Substitutions in a minibinder against a DUF3846 protein

Our target is a DUF3846 domain-containing protein from Erysipelotrichaceae, or possibly one domain of it: MKEEKIKVLVVEPQKKPRVEVIENTLDAKREIVQGEIELVELSDTADLICNEEGKYIGLEANRRFGNDVLVGTFLIVGSDGSEDFCSLSEEDIALYMERFGQIEDLKQEDIPEICYKIYGFE

Our starting design is this 79-residue minibinder: QLVIVVEVRGERVRAERVPEFPPEEGYEVYRFRYRGRDYLFVVFRTARGRSYYILDADGNLTDSEILELLRELRRAARR

A model of the two together, with the target as the first chain:
């Protein structure tokens, strides 16, 4: 059964992650990321959601992610690939609070150039 | 993968690789047709994992279509 409201993590630039309870709708997720969604793999139990056009429209650099830089506000939701999005477990909340807890001093020049190519600017 | 095939709302969705985006640039871009319109399904690969999204420039997909297409295309792309 789809949860009507879900417990998630919200990570804003220059802020520590916070726990929020949000509506389990695409509109609620769009409002947080300020645009249409991109799904980023985190684990078998969690996905990261960010703005699919965030780099193109120049959203503020937020956190490093491997060889990439996440921009703008993003959220972390529960997911197992076979159901709708769901609440994060307490274990996942603790894990991702730690993983994204370090506020990073990032600049636009830290964002890899290749991430813009799909939108026709290179 | 050159082709991804999934079923969404009883319809066969065939997503074919777009050759203009070779894998060494980190993107795998697929073109698919759904209910008479074309869309792009984008997979971006990093050292830490993959991301997925659908480009729907005209805003023709409903929320439930977006979620169902993303779920099925993502699952198939991971195989």
């Amino acid at each position: 059964m789809k949860e009507e409201k879900i417990k998630v993590l919200v990570v804003e630039p220059q802020k520590k992650p916070r726990v929020e309870v949000i509506e389990n709708t695409l509109d609620a997720k769009r409002e947080i990321v300020q645009g249409e969604i991109e799904l980023v793999e985190l684990s078998d139990t969690a996905d990261l959601i960010c703005n699919e056009e965030g780099k193109y429209i120049g959203l503020e650099a937020n956190r490093r992610f491997g060889n990439d830089v996440l921009v703008g506000t993003f959220l972390i939701v529960g997911s197992d690939g076979s159901e709708d999005f769901c609440s994060l477990s307490e274990e996942d909340i603790a894990l991702y609070m730690e993983r994204f807890g370090q506020i990073e001093d990032l600049k636009q020049e830290d964002i890899p150039e290749i991430c813009y190519k799909i939108y026709g600017f290179e | 993968q050159l082709v991804i095939v999934v079923e969404v709302r009883g319809e066969r969705v065939r997503a074919e690789r777009v050759p203009e985006f070779p894998p060494e640039e980190g993107y795998e871009v697929y073109r698919f047709r759904y209910r008479g319109r074309d869309y792009l399904f984008v997979v971006f690969r990093t050292a830490r994992g993959r991301s997925y999204y659908i480009l729907d420039a005209d805003g023709n997909l409903t929320d439930s279509e977006i979620l169902e297409l993303l779920r099925e295309l993502r699952r198939a792309a991971r195989r």

The site centers on an acidic target strand, I37 to E41, which pairs backbone to backbone with the binder's fifth strand. The binder's helix lies against target L26, R30 and L39. A binder loop reaches target F65 through D68, and the binder's sheet covers a patch around target I118.

Every structure here, and every gain, loss or tie, is a computational estimate rather than a measurement. Each step makes a substitution in the best design so far, which we call the incumbent.

We begin with G49A, in the loop leading into the binder's fifth strand, where the glycine only grazes target E41. If this substitution is made, the binder is predicted to bind much worse. The variant has no reliable docked structure, so we have no new contacts to read. Perhaps this loop, as it stands, needs glycine's flexibility.

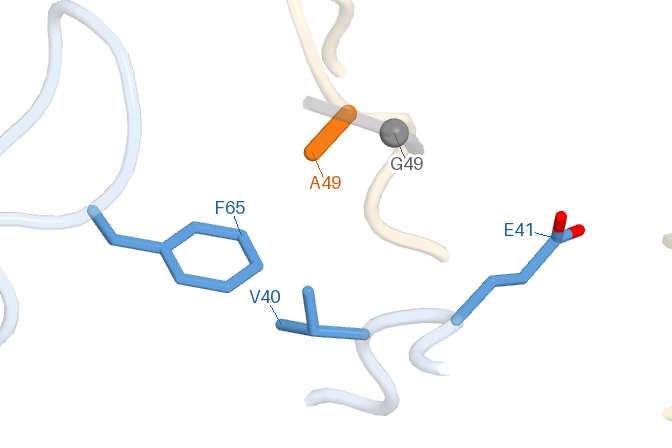
G49A is shown near target V40, E41 and F65, with the old side chain in gray, the new one in orange and target residues in blue. The close-ups each come from a single predicted structure, whose polar contacts are dashed; the discussion ignores those that don't recur across predictions.

Now take Y53E, on the fifth strand, where the tyrosine rests against target E38 and E52. The predicted effect on the binder's hold is a large loosening, and no convincing complex emerges. Trading a broad, neutral ring for a carboxylate between two glutamates probably both removes packing and adds repulsion.

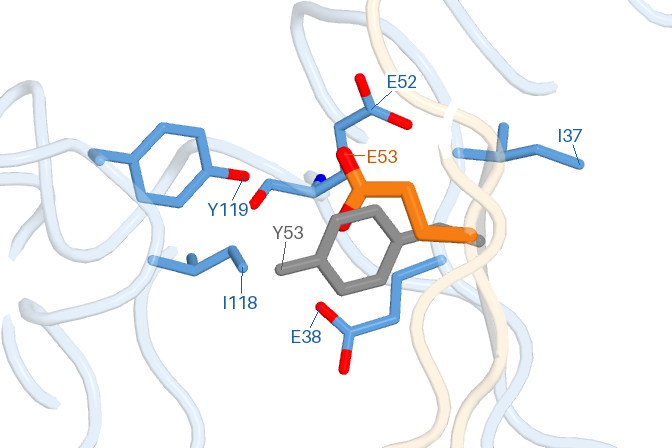
Y53E is overlaid on the earlier design's pose, near target E38, E52, I118 and Y119.

In the binder's helix, I66E replaces an isoleucine that leans on target L26. This variant loses a great deal of predicted affinity, and its placement becomes uncertain. A leucine offers nothing to compensate a charge, so this contact likely needs a nonpolar partner.

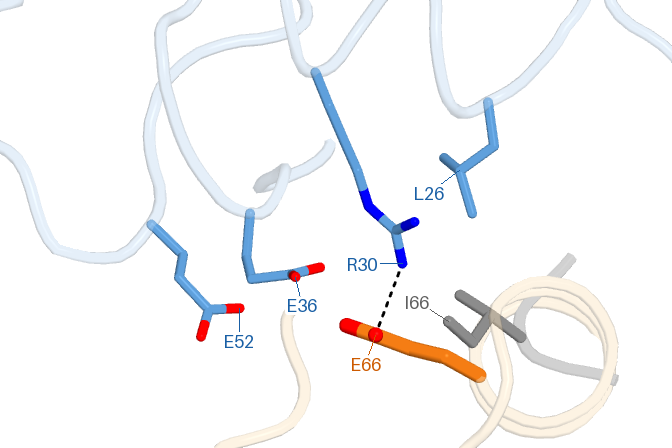
I66E is shown with target L26, R30, E36 and E52.

Back on the fifth strand, S51E replaces a serine that hydrogen-bonds to target E38 and fits against E38 and V40. In silico, affinity falls far below the incumbent's, with no dependable binding geometry. Glutamate is longer than serine and repels E38, and either feature could disturb the strand pairing.

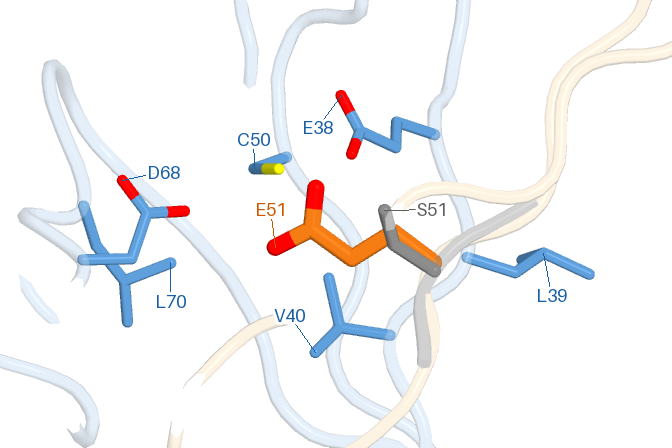
S51E is overlaid on the earlier design's pose, near target E38, V40 and D68.

Next door is Y52E. This tyrosine pairs its backbone with target L39, and it both packs against and hydrogen-bonds to target E41. The verdict is a binder likely much looser than the incumbent, and the model cannot settle on a complex. Glutamate could make the same backbone bond, so the likelier trouble is an acid facing E41 where a ring used to lie.

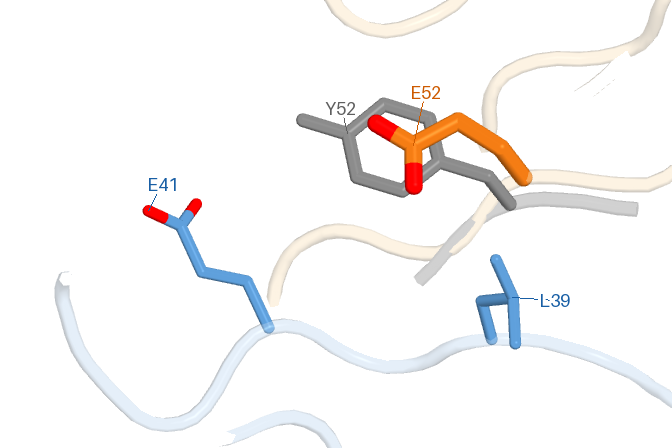
Y52E is shown with target L39 and E41.

With A47D we return to the binder's loop, where the alanine hydrogen-bonds through its backbone to target N67. In this event, affinity will probably increase. The aspartate keeps that bond, adds one to the backbone of N67, and packs on target G66 and N67, although binder Y27 loses its packing on target C115. A short carboxylate accepts hydrogen bonds well, and it may pin the two loops together. We carry A47D forward in the new incumbent.

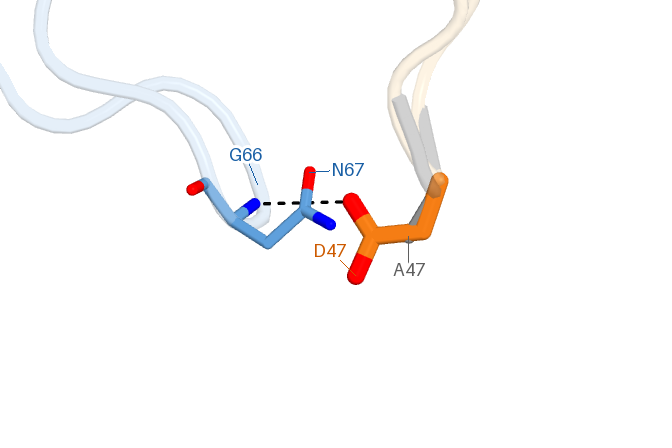
A47D is shown with target G66 and N67.

Consider D63L, in the binder's helix. The aspartate touches target L26 and forms a salt bridge with target R30, but also sits near the like charge of target D27. If we put leucine here, the binder is expected to bind much worse. No trustworthy arrangement is found, which suggests that the salt bridge is worth more than relief from D27.

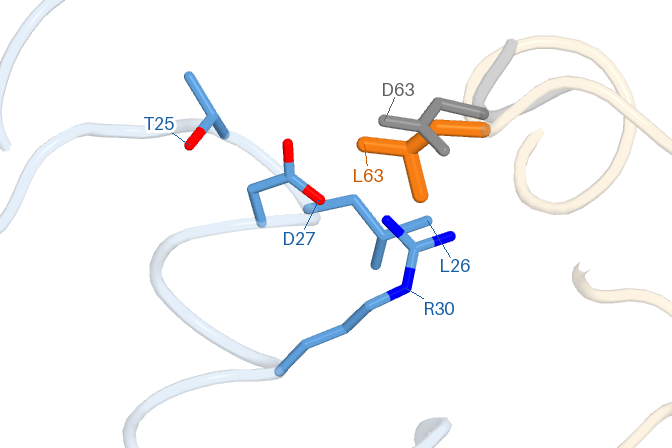
D63L is overlaid on the earlier design's pose, near target L26, D27 and R30.

D63E lengthens that same aspartate, the partner of target R30, by one carbon. The predicted hold on the target is looser. Glutamate still touches target L26 and now hydrogen-bonds to its backbone, but it loses the salt bridge while remaining close to D27. Apparently the charge must also sit at the right distance from the helix.

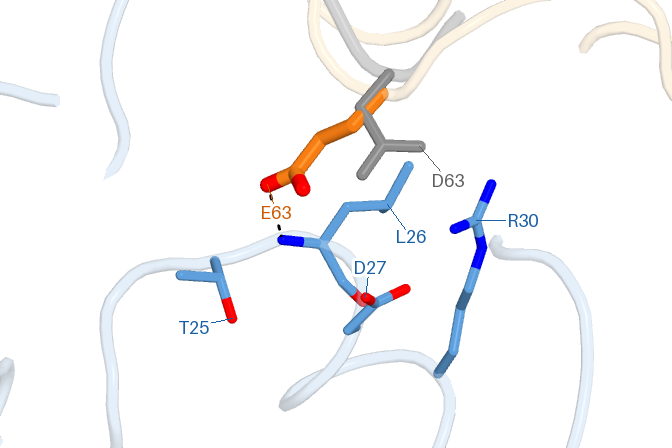
D63E is shown with target T25, L26, D27 and R30.

Farther along the helix, L70Y replaces a leucine that packs against target L39. This variant keeps about the same predicted affinity. The tyrosine retains L39, reaches target I37 and hydrogen-bonds to its backbone. Elsewhere, binder Y53, L67 and R71 pick up target I118, E83 and S82, respectively. There seems to be room for a ring, but the added contacts bring no clear benefit, and we keep the leucine.

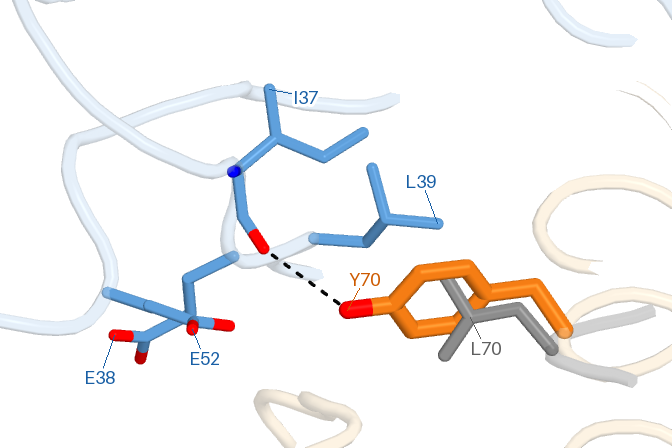
L70Y is shown with target I37, E38, L39 and E52.

D63M puts methionine in place of the binder aspartate that touches target L26 and pairs with R30. In silico, affinity declines sharply relative to the incumbent, and the docking is unreliable. The substitutions at this position agree on a likely explanation: keeping an acid softens the loss, but aspartate is the one that fits R30.

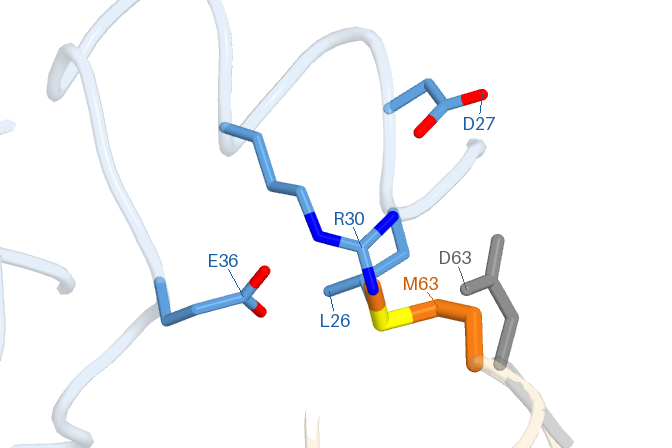
D63M is overlaid on the earlier design's pose, near target L26, D27 and R30.

On the binder's fifth strand, L55P replaces a leucine that just brushes target E52 and I118. The result is likely on par with the incumbent, which stays. Proline has only glancing contact with target E52 and E122. Binder E20 loses target F121, binder Y27 loses target I114, and the salt bridge from binder E25 to target K117 disappears. Proline often disrupts strands, so the tie suggests that this spot is forgiving and that those contacts contribute little.

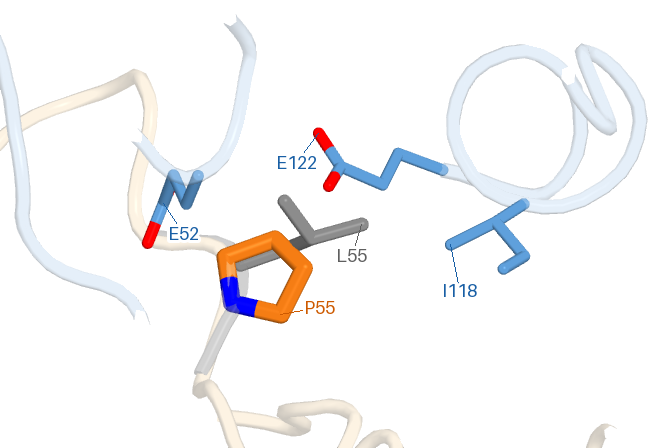
L55P is shown with target E52, I118 and E122.

R75I changes a helix arginine that scarcely reaches target G81. With this substitution, affinity will probably decrease a great deal. The isoleucine makes no lasting contact with the target. Binder R71 gains a hydrogen bond to the G81 backbone, binder E68 approaches the like-charged target E83, and the packing of binder E20 and Y27 shifts. Removing a positive charge near an acidic surface may hurt, but the contacts do not really explain so large a loss.

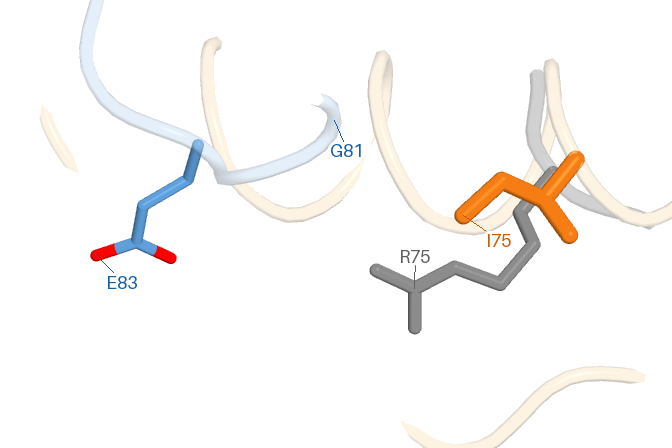
R75I is shown with target G81 and E83.

S51Y revisits the binder serine that sits against target V40 and hydrogen-bonds to E38. If it becomes tyrosine, the binder is predicted to bind much worse, and no credible complex forms. Tyrosine has a hydroxyl and carries no charge, so bulk is the probable obstacle.

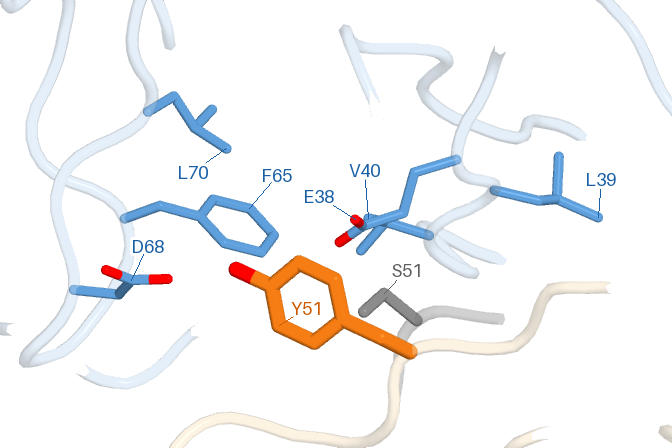
S51Y is shown with target E38, V40, F65 and D68.

On the binder's third strand, R31E reverses the charge of an arginine that lightly touches target F121. The predicted hold is neither tighter nor looser, so the incumbent stands. Glutamate finds no steady partner. Binder Y53 gains a hydrogen bond to target Y119, binder Y27 trades its hydrogen bond to target C115 for packing, and binder E20 and F44 lose contacts. This position is probably too peripheral for its charge to matter much.

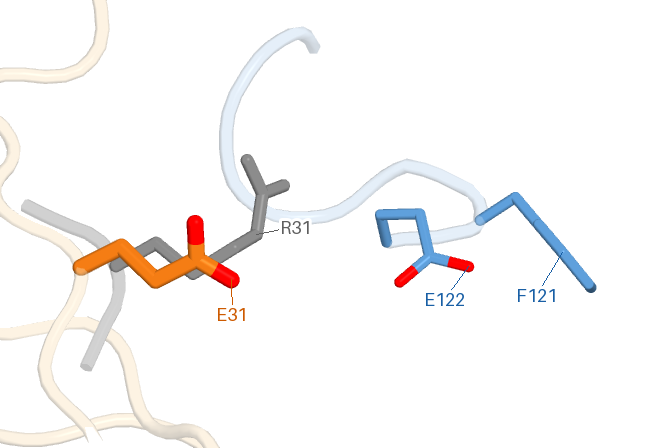
R31E is shown with target F121 and E122.

S51D puts aspartate in place of the serine beside target E38 and V40. This variant loses much of its predicted affinity and has no well-defined position on the target. Even a short acid is poorly tolerated. Together with glutamate and tyrosine, it suggests that position 51 needs to be both small and uncharged.

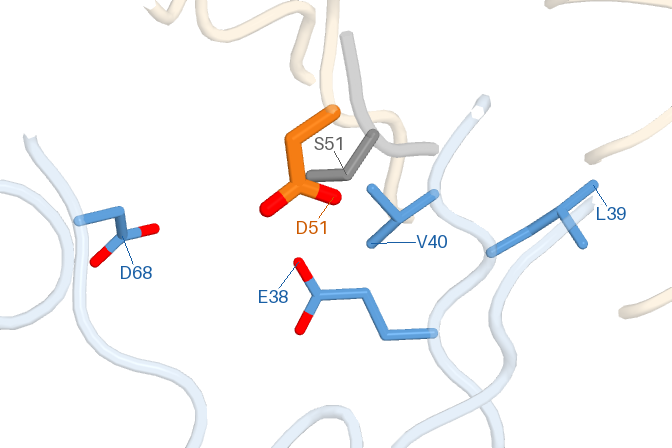
S51D is shown with target E38, L39, V40 and D68.

In the binder's loop, R48I replaces an arginine that lies against target F65 and G66. In silico, affinity is on par with the incumbent, and the arginine stays. Isoleucine packs on the same residues, so what counts here is probably the hydrocarbon part of the side chain rather than its charge.

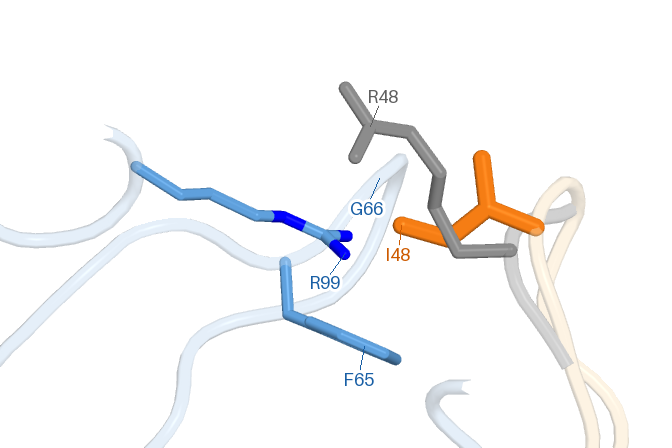
R48I is shown with target F65, G66 and R99.

Now G49A is made in the incumbent carrying A47D, again replacing a glycine that only skims target E41. The binder is likely tighter than the incumbent, and the substitution is kept. The new methyl group packs on target F65. Farther off, binder F21 and Y27 gain packing on target C115 and binder R31 on target F121, while Y27 loses target I114 and its hydrogen bond to C115, and the E25 salt bridge goes. The earlier G49A variant differed only in lacking A47D. Perhaps the aspartate holds the loop in a shape that accommodates alanine, though the contacts do not establish that.

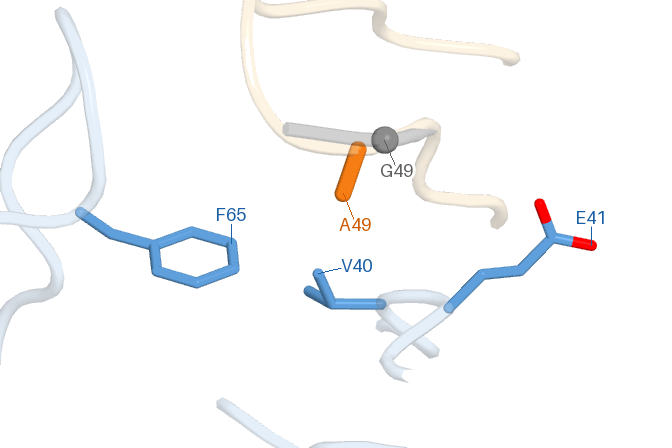
G49A is shown with target V40, E41 and F65.

The best design overall is therefore A47D+G49A, predicted to bind far better than the start, with a confidently modelled interface: QLVIVVEVRGERVRAERVPEFPPEEGYEVYRFRYRGRDYLFVVFRTDRARSYYILDADGNLTDSEILELLRELRRAARR

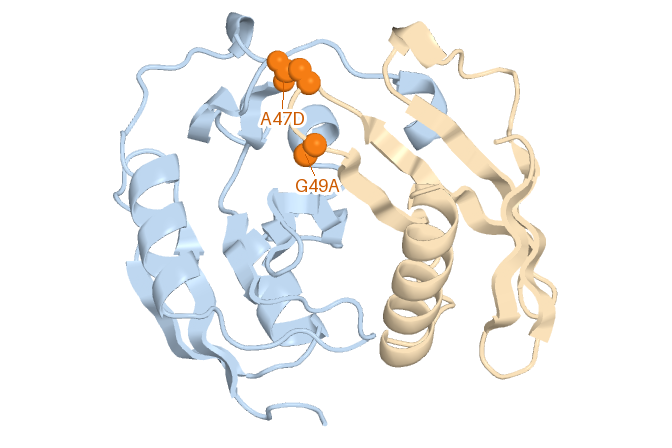
The whole final complex is shown with the target in pale blue, the binder in pale orange and the side chains that differ from the start as orange spheres.

So what does this target want? The predictions favor a binder strand paired with target L39 and E41, carrying a small, neutral serine at 51 and tyrosines at 52 and 53. Acids at any of these positions, or bulk at 51, are best avoided. In the binder's helix, they favor a nonpolar side chain at 66 against target L26, and aspartate at 63 to meet target R30, rather than a longer acid or a hydrophobic residue. Position 70 accepts leucine or tyrosine against target L39. Arginine at 75 is worth keeping, though the reason is unclear.

In the binder's loop, the predictions favor aspartate at 47 against target N67, and alanine at 49 against target F65, the latter only with that aspartate in place. Binder positions 31, 48 and 55 tolerate the substitutions tried. Binder F21, Y27, V29 and V42 cover target I118, and binder R74 and R78 form salt bridges with target D47 and E41. These go untested, but they suggest nonpolar cover for the I118 patch and positive charge facing those target acids.